# Antibody mutations at the interface with an ArsR family regulator

The target is an ArsR family transcriptional regulator from a Candidatus Woesearchaeota archaeon.

Target sequence: MLQTRRKEIMGILEKQEMTLKQLAEHFAITPKEISEDLKHISQTIKAGHKKLVQRWAVCNSCGFVFKERKRLSRPTKCPECRSEDISEQKFSIQ

Starting antibody Fv, with heavy (HC) and light (LC) chains each numbered sequentially: VH: QVQLQQSGTELKKPGASVKISCKATGYTITDSVIEWIKQRPGHGLEWIGEITGDDIFQNYNENFKGKATFTANTSSNTVYMQLSSLTSEDSAVYYCARDEDGVALSYWGQGTLVTVSA VL: DIVMTQSQKFMSTSVGDRVSVTCKASQNIYRQLAWYQEKPGQSPKTLIYSTSSRASGVPDRFTGSASGTDFTLTITNVQSEDLAEYFCQQYAGQPLTFGGGTKLEIK

Backbone model:
């Protein structure tokens, strides 16, 4: 089950860029579960010389880039300007 | 106190490879992003790419895809950059730097000189 | 790619003077602009981040400002130890890009 879902996530991310929300909705699971899958996928794809790529979340009001995060969940508020207008992270495999 | 300690000077021949280490002390790298930067004598600074300290994500400047490869060893608090198929154009000082949210490149390594000569 | 342009390669000044190093971004980078100082024989040091915020330990004679996509590092009361090359860098988009640098000479 997890190997099948992770294999399908890999196939999607090799073809297009996706958010955690889009992946979670596609598989009818939580964004937290997708985050765990991405961590495992990152190790798996190294054997094929592929890399998990992240387009960072960005505050659309002040341009703040969210890099230092322990979790991959969408940020809800900018620490610099307190705006909630955030473009969430996107992921792909290259 | 935060420090990034890089490996020492490398003298290489064309076609060889080199692996540069960047060890962090004073903080745990697994939650940070490390940027790699190239500086040739008389040239400006050029971004090579970045790696998350837990080695989950990597982003490369298109100009360095196939040239640079990043890895990390979380147990030693160290990230690495390997440069392959060295040419004279790869002769440069290479820096690692901590990318810190809202502070840019807050801490820089001391630099690693790589010299490629026949 | 976001191009960062430092049109002045060299500047000469004297101790006690005021000097401004300029940097222009090819598109909106918001406030995501840093200034680095590289002294002879040393690695770069961060002076300014977020356009105008001084990094820890940086004297208040270093200030950053912007007008649109035109960014300025101003050094007042220039000191002999300010002999360095100054680089701007944007971190609003990838690839991260640097200006070409401005070498400041102190008479």
């Amino acid at each position: 089950m997890l190997q099948t879902r992770r294999k399908e996530i890999m196939g999607i991310l090799e073809k297009q860029e996706m958010t955690l929300k889009q992946l979670a909705e596609h598989f009818a699971i939580t964004p937290k579960e997708i985050s765990e899958d991405l961590k495992h996928i990152s190790q798996t794809i190294k054997a094929g010389h592929k890399k998990l790529v992240q387009r960072w979340a960005v505050c659309n009001s002040c341009g703040f880039v969210f890099k230092e995060r322990k979790r991959l969940s969408r940020p809800t508020k900018c620490p610099e300007c307190r705006s909630e207008d955030i473009s969430e992270q996107k992921f792909s495999i290259q | 106190q935060v420090q990034l300690q890089q490996s020492g000077t490398e003298l290489k021949k064309p076609g060889a490879s080199v692996k540069i280490s960047c060890k962090a002390t004073g903080y745990t790298i697994t939650d940070s992003v490390i940027e790699w930067i190239k500086q040739r004598p008389g040239h400006g600074l050029e971004w090579i790419g970045e790696i998350t300290g837990d080695d989950i994500f990597q982003n490369y400047n298109e100009n360095f895809k196939g040239k640079a490869t990043f890895t990390a060893n979380t147990s030693s608090n160290t990230v690495y950059m390997q440069l392959s198929s060295l040419t004279s154009e790869d002769s440069a000082v290479y820096y690692c730097a901590r990318d810190e949210d809202g502070v840019a490149l807050s801490y820089w390594g001391q630099g690693t000189l790589v010299t490629v000569s026949a | 790619d976001i191009v960062m342009t430092q049109s002045q390669k060299f500047m000469s000044t004297s101790v006690g003077d005021r000097v401004s190093v300029t940097c222009k971004a090819s598109q909106n980078i918001y406030r995501q602009l840093a200034w680095y100082q590289e002294k002879p024989g040393q690695s770069p040091k961060t002076l300014i981040y977020s356009t105008s915020s001084r990094a820890s330990g940086v004297p208040d004679r270093f200030t950053g400002s912007a007008s649109g996509t035109d960014f300025t590092l101003t050094i007042t009361n220039v000191q002999s130890e300010d002999l360095a090359e100054y680089f701007c860098q944007q971190y609003a988009g990838q690839p991260l890009t640097f200006g070409g640098g401005t070498k400041l000479e102190i008479k």

All structures and outcomes here are computed rather than measured, so read every effect on binding as a prediction.

## The heavy-chain loops

Problem: In step 1, what does HC p.Asp31Arg/p.Asn59Ile/p.Asp101Glu do to the starting design?

Solution: The variant ranks far lower and is dropped. Originally, HC Asp31 grazes target Glu68 and Lys70, HC Asn59 hydrogen-bonds to the backbone of target Gln54, and HC Asp101 to that of target Lys67 and Glu68. Isoleucine's side chain cannot hydrogen-bond and glutamate may reach too far, but the variant has no reliable pose to confirm either idea.

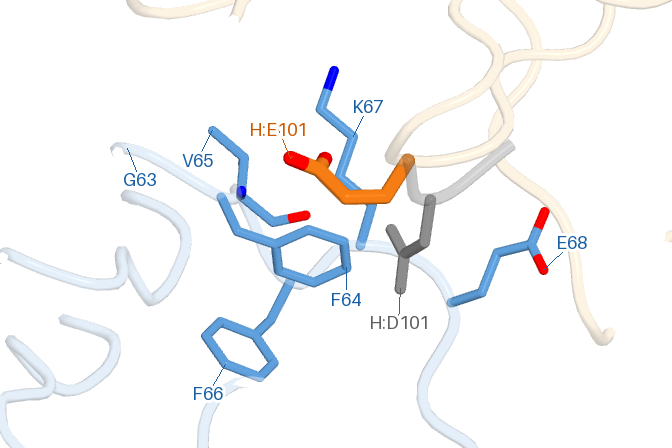
HC p.Asp101Glu overlaid on the earlier pose, with the old side chain gray, the new one orange and target Gly63 through Glu68 blue. Only one of the repeated predictions is pictured each time, with dashes for its possible hydrogen bonds; the discussion ignores those that don't recur across predictions.

Problem: How does HC p.Asp31Arg/p.Asp55Asn/p.Gly102Ala fare in step 2?

Solution: It is strongly disfavored by the calculation. Neutralizing HC Asp55 in CDR-H2 rules out its salt bridge to target Lys46, while alanine adds a methyl group near target Phe64. The complex cannot be placed with confidence, leaving the cause open.

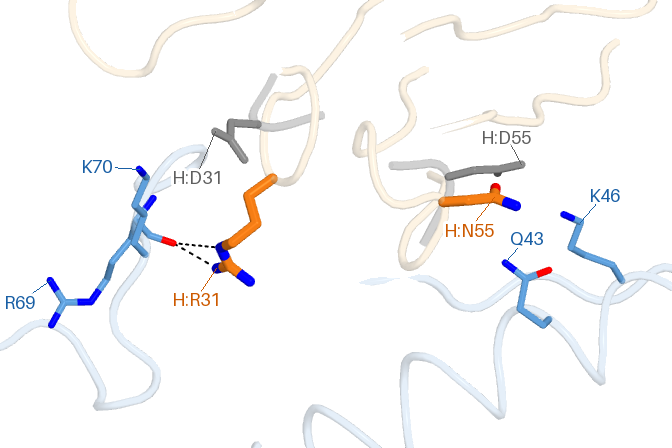
HC p.Asp31Arg/p.Asp55Asn with target Gln43, Lys46, Arg69 and Lys70.

## CDR-H3 and the light-chain loops

Problem: What follows from HC p.Asp99Gly/LC p.Arg31Tyr in step 3?

Solution: The modelled interface deteriorates. HC Asp99 in CDR-H3 forms a salt bridge with target Lys67, which glycine hardly reaches. LC Tyr31 rests more fully against target Cys62 than arginine does, but LC Gln32 loses its hydrogen bond to that residue's backbone. The added packing apparently cannot repay the lost polar contacts.

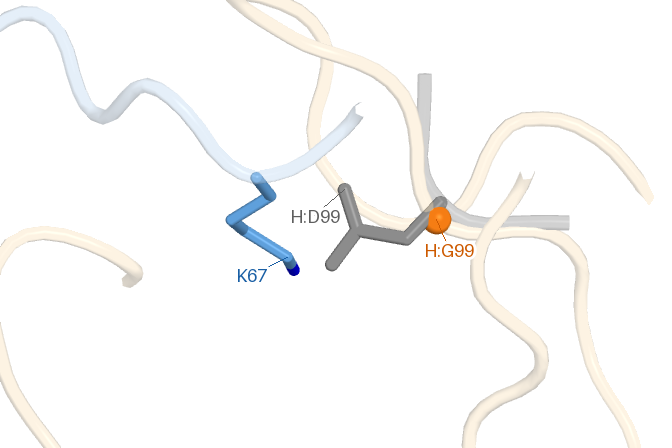
HC p.Asp99Gly with target Lys67.

Problem: Where does step 4, HC p.Asn59His/HC p.Glu100Tyr/LC p.Tyr91Trp, rank?

Solution: It ranks far lower, with no dependable pose. Replacing HC Glu100 removes a negative charge near target Glu68, which might be expected to help. However, histidine may disturb the bond from HC Asn59 to target Gln54, and tryptophan may be too bulky where LC Tyr91 brushes target Val65.

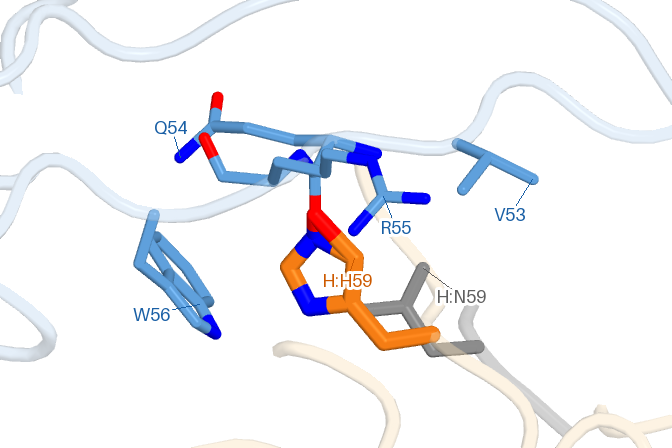
HC p.Asn59His with target Val53 through Trp56.

Problem: How does the model respond to LC p.Gln32Tyr/p.Tyr91Lys in step 5?

Solution: The pair is computed to be highly unfavorable. LC Gln32 in CDR-L1 hydrogen-bonds to the backbone of target Cys62, a fit that a rigid ring may not reproduce, and lysine brings charge toward nonpolar target Val65. The new contacts are too uncertain to read.

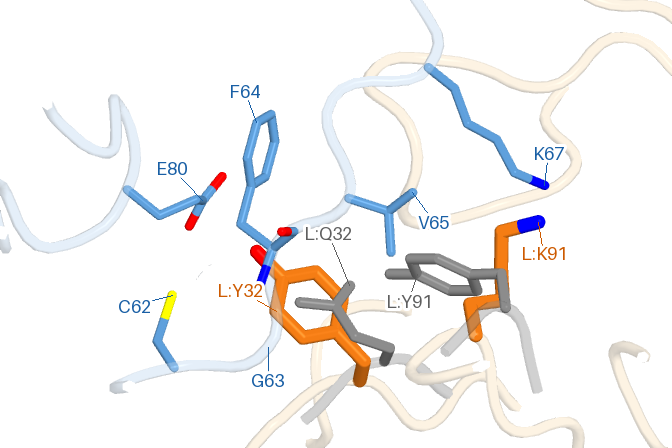
LC p.Gln32Tyr/p.Tyr91Lys with target Cys62 through Val65, Lys67 and Glu80.

Problem: What comes of the conservative mutations HC p.Ile56Val/HC p.Asp101Asn/LC p.Tyr30Phe in step 6?

Solution: The variant ranks higher and becomes the working design. HC Val56 keeps isoleucine's contacts with target Lys39 and Ser42 in a helix. LC Phe30 lies along target Ser61 to Gly63, as tyrosine does, and also reaches target Asn60. HC Asn101 gives up aspartate's backbone hydrogen bonds and touches only target Glu68. Less negative charge beside that glutamate may help, though no mutation is isolated.

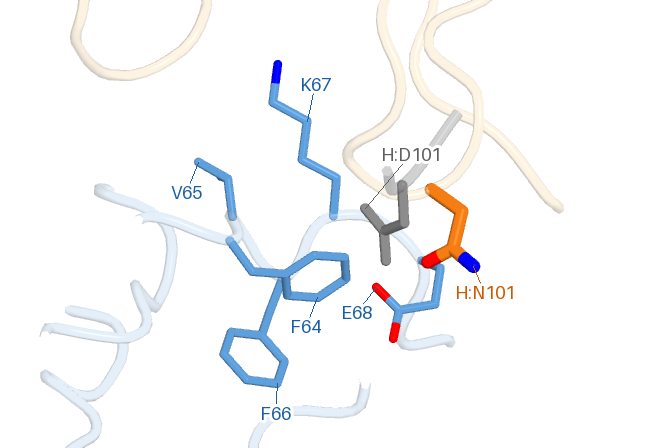
HC p.Asp101Asn with target Phe64 through Glu68.

## CDR-H2 and its neighboring loops

Problem: What does HC p.Gln58Glu/p.Asn101Asp bring in step 7?

Solution: The pair is disfavored by the calculation. HC Glu58 retains glutamine's contacts and adds a salt bridge to target Lys46, while HC Asp101 regains its bonds to the backbone of target Lys67 and Glu68. These gains do not explain the result; the cost of partly burying charges might.

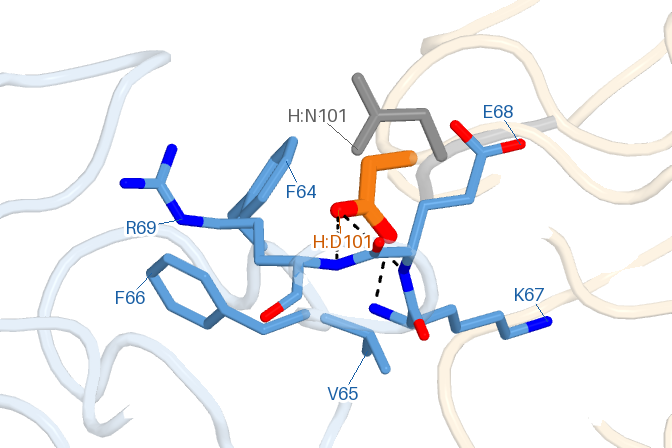
HC p.Asn101Asp with target Phe64 through Arg69.

Problem: How does HC p.Glu35Asp/p.Gly102Ala compare with the working design in step 8?

Solution: The modelled interface deteriorates sharply. HC Glu35 in CDR-H1 pairs with the charge of target Lys67, whereas aspartate, one carbon shorter, makes no lasting contact. HC Ala102 grazes target Phe64 but loses glycine's faint contact with target Val65 and Lys67. Lost reach is a plausible cause, although alanine may also constrain CDR-H3.

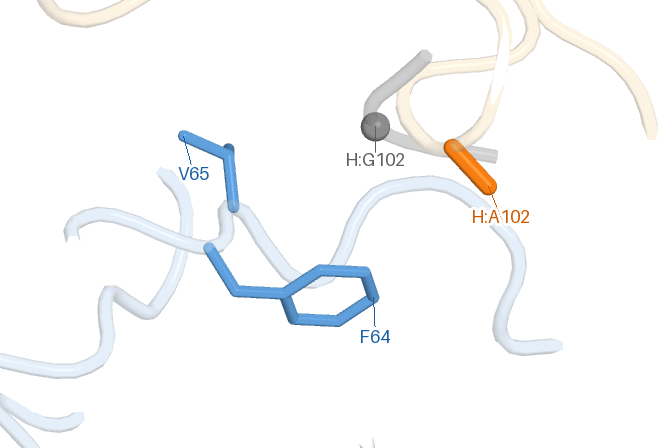
HC p.Gly102Ala with target Phe64 and Val65.

Problem: What is the effect of HC p.Asp55Asn/p.Val56His/p.Asn101Ile in step 9?

Solution: It is computed to be very unfavorable. HC Asn55 trades the salt bridge to target Lys46 for hydrogen bonds, and HC His56 hydrogen-bonds to target Ser42 in place of valine's packing. HC Ile101 spreads over target Phe64 and Phe66 to Glu68, while LC Gln32 loses a bond to the backbone of target Gly63. These exchanges do not clearly account for so large a drop.

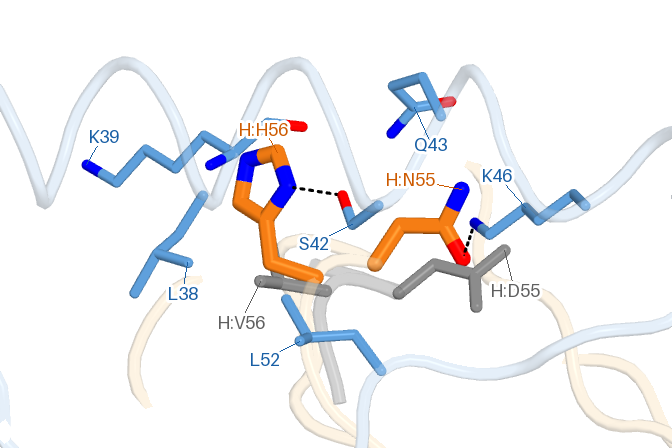
HC p.Asp55Asn/p.Val56His with target Lys39, Ser42 and Lys46.

Problem: Where does HC p.Asp31Ser/p.Phe57Glu stand in step 10?

Solution: It ranks far lower and yields no trustworthy pose. In the working design, HC Asp31 forms a salt bridge with target Lys70, and HC Phe57 nestles among target Leu52, Gln54, Leu72 and Phe91. Serine cannot supply the charge, and glutamate probably suits that largely hydrophobic patch poorly.

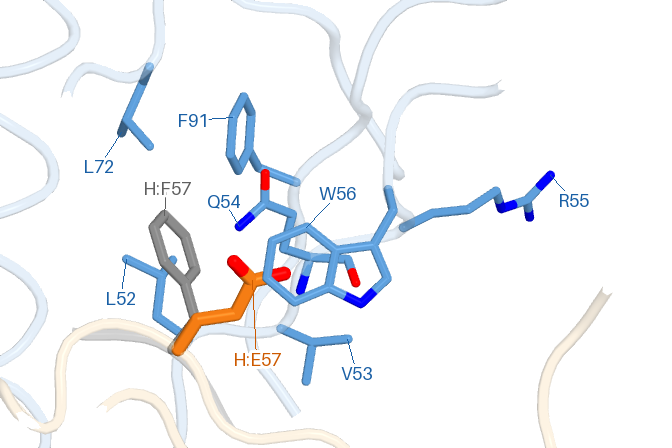
HC p.Phe57Glu overlaid on the earlier pose, with target Leu52 through Trp56, Leu72 and Phe91.

Problem: What happens with HC p.Phe57Leu/p.Asn101Trp in step 11?

Solution: The calculation strongly disfavors it. HC Leu57 reaches the same patch as phenylalanine, plus target Trp56. HC Trp101 loses the contact with target Glu68 and only skims nearby residues. Leucine may fill the patch less well, or tryptophan may be too large for its site.

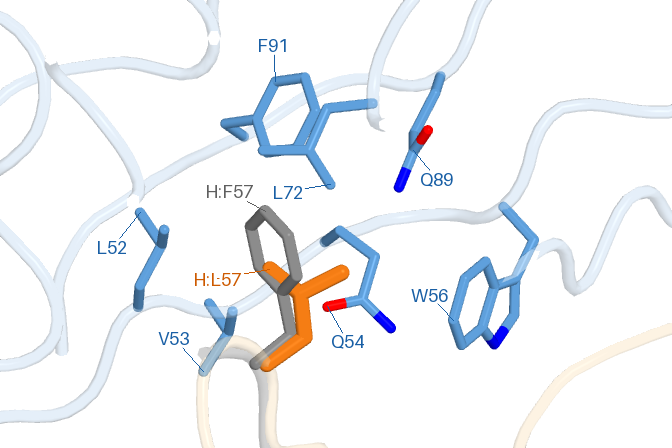
HC p.Phe57Leu with target Leu52, Gln54, Trp56, Leu72 and Phe91.

Problem: How does step 12, HC p.Asp55Gly/LC p.Ala92Tyr, turn out?

Solution: The modelled interface improves, and both mutations join the working design. LC Tyr92 in CDR-L3 lies against target Val58 and Gly63, where alanine has no stable contact. HC Gly55 surrenders the salt bridge to target Lys46, while HC Tyr60 gains contact with target Lys51. New packing may outweigh the lost bridge, and glycine may also relax CDR-H2.

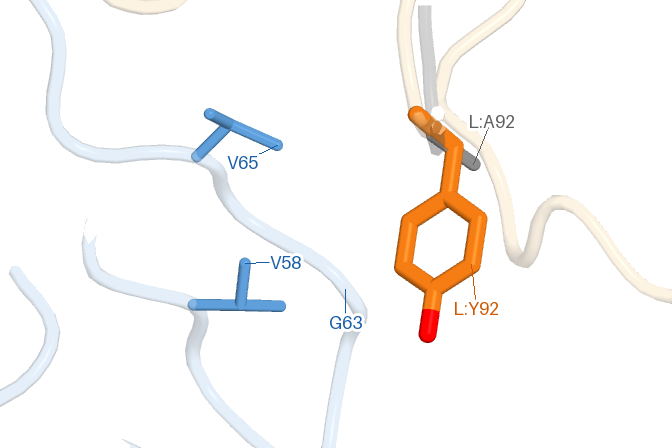
LC p.Ala92Tyr with target Val58, Gly63 and Val65.

Problem: What does HC p.Asn59Ile/p.Glu100Gly do in step 13?

Solution: This variant ranks lower. HC Ile59 leans on target Val53 instead of bonding to the backbone of target Gln54, and HC Gly100 loses a glancing contact with target Glu68. The target's strand probably prefers a polar partner here, though extra flexibility in CDR-H3 could contribute.

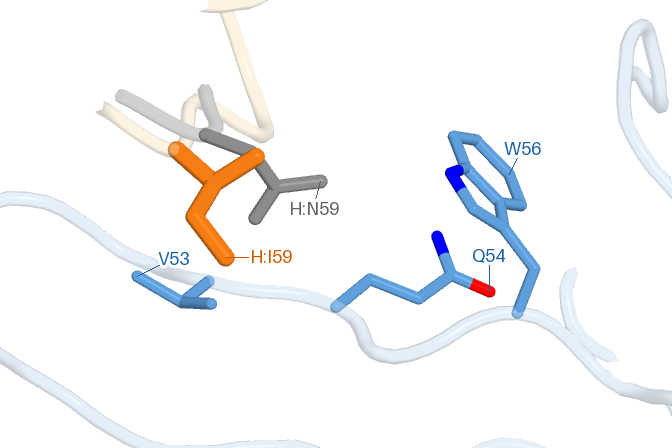
HC p.Asn59Ile with target Val53, Gln54 and Trp56.

Problem: How does the calculation treat HC p.Thr52Asp/p.Gln58Asp in step 14?

Solution: The pair is heavily disfavored, and its placement is unresolved. Beforehand, HC Thr52 sits against target Trp56, and HC Gln58 lies along target Lys51 while pairing backbones with target Leu52. Short, charged aspartates may be poor substitutes for that packing.

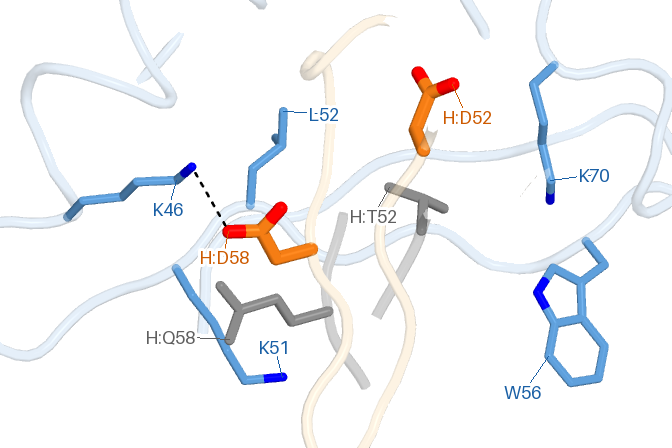
HC p.Thr52Asp/p.Gln58Asp with target Lys46, Lys51, Leu52, Trp56 and Lys70.

## Both chains around the target's loop and strands

Problem: What results from HC p.Thr30Asp/HC p.Glu35Gln/LC p.Phe30Tyr in step 15?

Solution: The combination is computed to be unfavorable. HC position 30 has no persistent contact before or after. HC Gln35 loses the salt bridge to target Lys67, and LC Tyr30 loses contact with target Ser61. Together with step 8, this suggests that HC position 35 needs both length and charge.

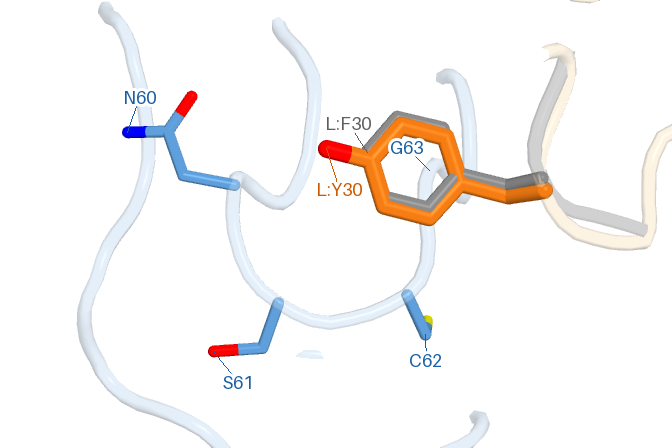
LC p.Phe30Tyr with target Asn60 through Gly63.

Problem: How does HC p.Asn101Asp/LC p.Tyr92Phe fare in step 16?

Solution: The modelled interface deteriorates greatly. In the working design, HC Asn101 now hydrogen-bonds with target Lys67 and Glu68. Aspartate also bonds there and packs more widely, but puts its charge close to target Glu68. LC Phe92 keeps contact with target Gly63 but not Val58. Repulsion, the missing hydroxyl or both may be responsible.

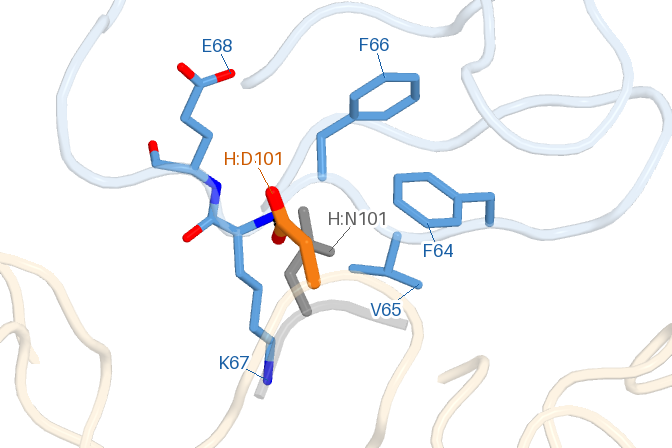
HC p.Asn101Asp with target Phe64 through Glu68.

Problem: What follows from HC p.Val103Gly/LC p.Tyr91His in step 17?

Solution: The pair is favored by the calculation and enters the working design. HC Gly103 just reaches target Lys67, where valine has no steady contact, and LC His91 brushes target Val65 as tyrosine does. Elsewhere, LC Gln32 gains hydrogen bonds to target Glu80 and the Cys62 backbone, and HC Glu100 settles against target Glu68. The smaller residues may act indirectly by letting neighbors fit more closely.

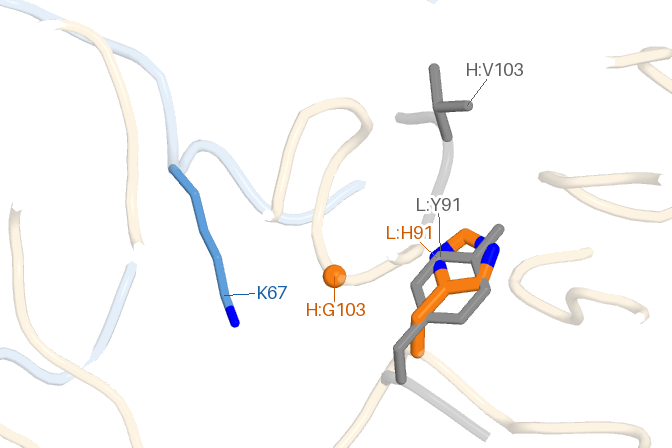
HC p.Val103Gly/LC p.Tyr91His with target Lys67.

Problem: Where does HC p.Phe57Ser/LC p.Ser50Arg rank in step 18?

Solution: It ranks lower. HC Ser57 hydrogen-bonds to target Gln54 but no longer reaches target Leu72 or Phe91. In CDR-L2, LC Arg50 turns a hydrogen bond with target Glu80 into a salt bridge, while LC Gln32 loses its own bond there. The new polar contacts seem insufficient to replace the aromatic packing.

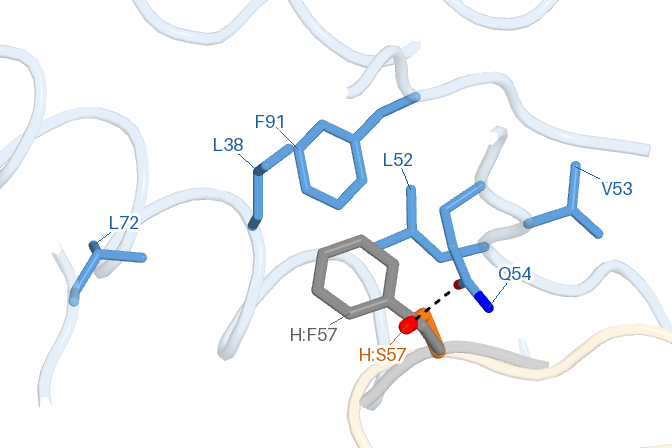
HC p.Phe57Ser with target Leu52, Gln54, Leu72 and Phe91.

## The whole interface

The best design comes from step 17 and ranks far higher than the start, with a confidently predicted interface. It carries HC p.Asp55Gly/p.Ile56Val/p.Asp101Asn/p.Val103Gly and LC p.Tyr30Phe/p.Tyr91His/p.Ala92Tyr.

Final sequence: VH: QVQLQQSGTELKKPGASVKISCKATGYTITDSVIEWIKQRPGHGLEWIGEITGDGVFQNYNENFKGKATFTANTSSNTVYMQLSSLTSEDSAVYYCARDENGGALSYWGQGTLVTVSA VL: DIVMTQSQKFMSTSVGDRVSVTCKASQNIFRQLAWYQEKPGQSPKTLIYSTSSRASGVPDRFTGSASGTDFTLTITNVQSEDLAEYFCQQHYGQPLTFGGGTKLEIK

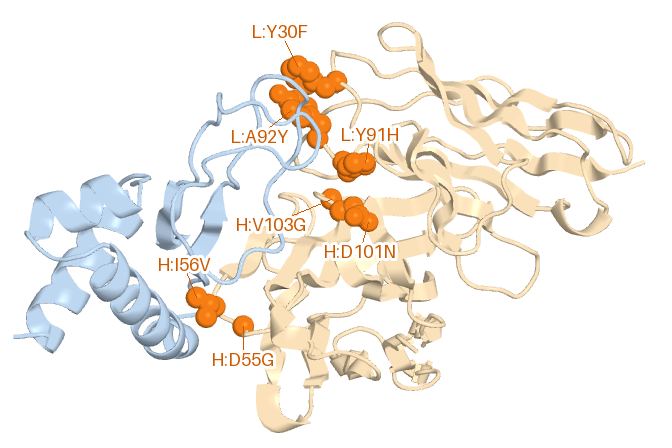
The final complex, with the target pale blue, the binder pale orange and side chains that differ from the start as orange spheres.

Because mutations always arrive together, preferences at single positions are inferences. The predictions favor acidic side chains around target Lys67, supplied by HC Glu35, Asp99 and the unvaried Glu50, and they favor keeping HC Asp31 beside target Lys70. Along the target's strands, they favor aromatic HC Phe57 on the hydrophobic patch, followed by neutral, polar HC Gln58 and Asn59.

Around target Gly63, they favor rings at LC Phe30 and Tyr92, with LC Gln32 providing hydrogen bonds. Neutral HC Asn101 and the smaller HC Gly103 and LC His91 belong to the preferred combination despite little direct contact in the final model.

The predictions argue against weakening the acids around target Lys67, replacing the ring of HC Phe57, or placing acidic or bulky hydrophobic residues at HC position 101. An added salt bridge is not enough to expect tighter binding, since both variants that gain one rank lower.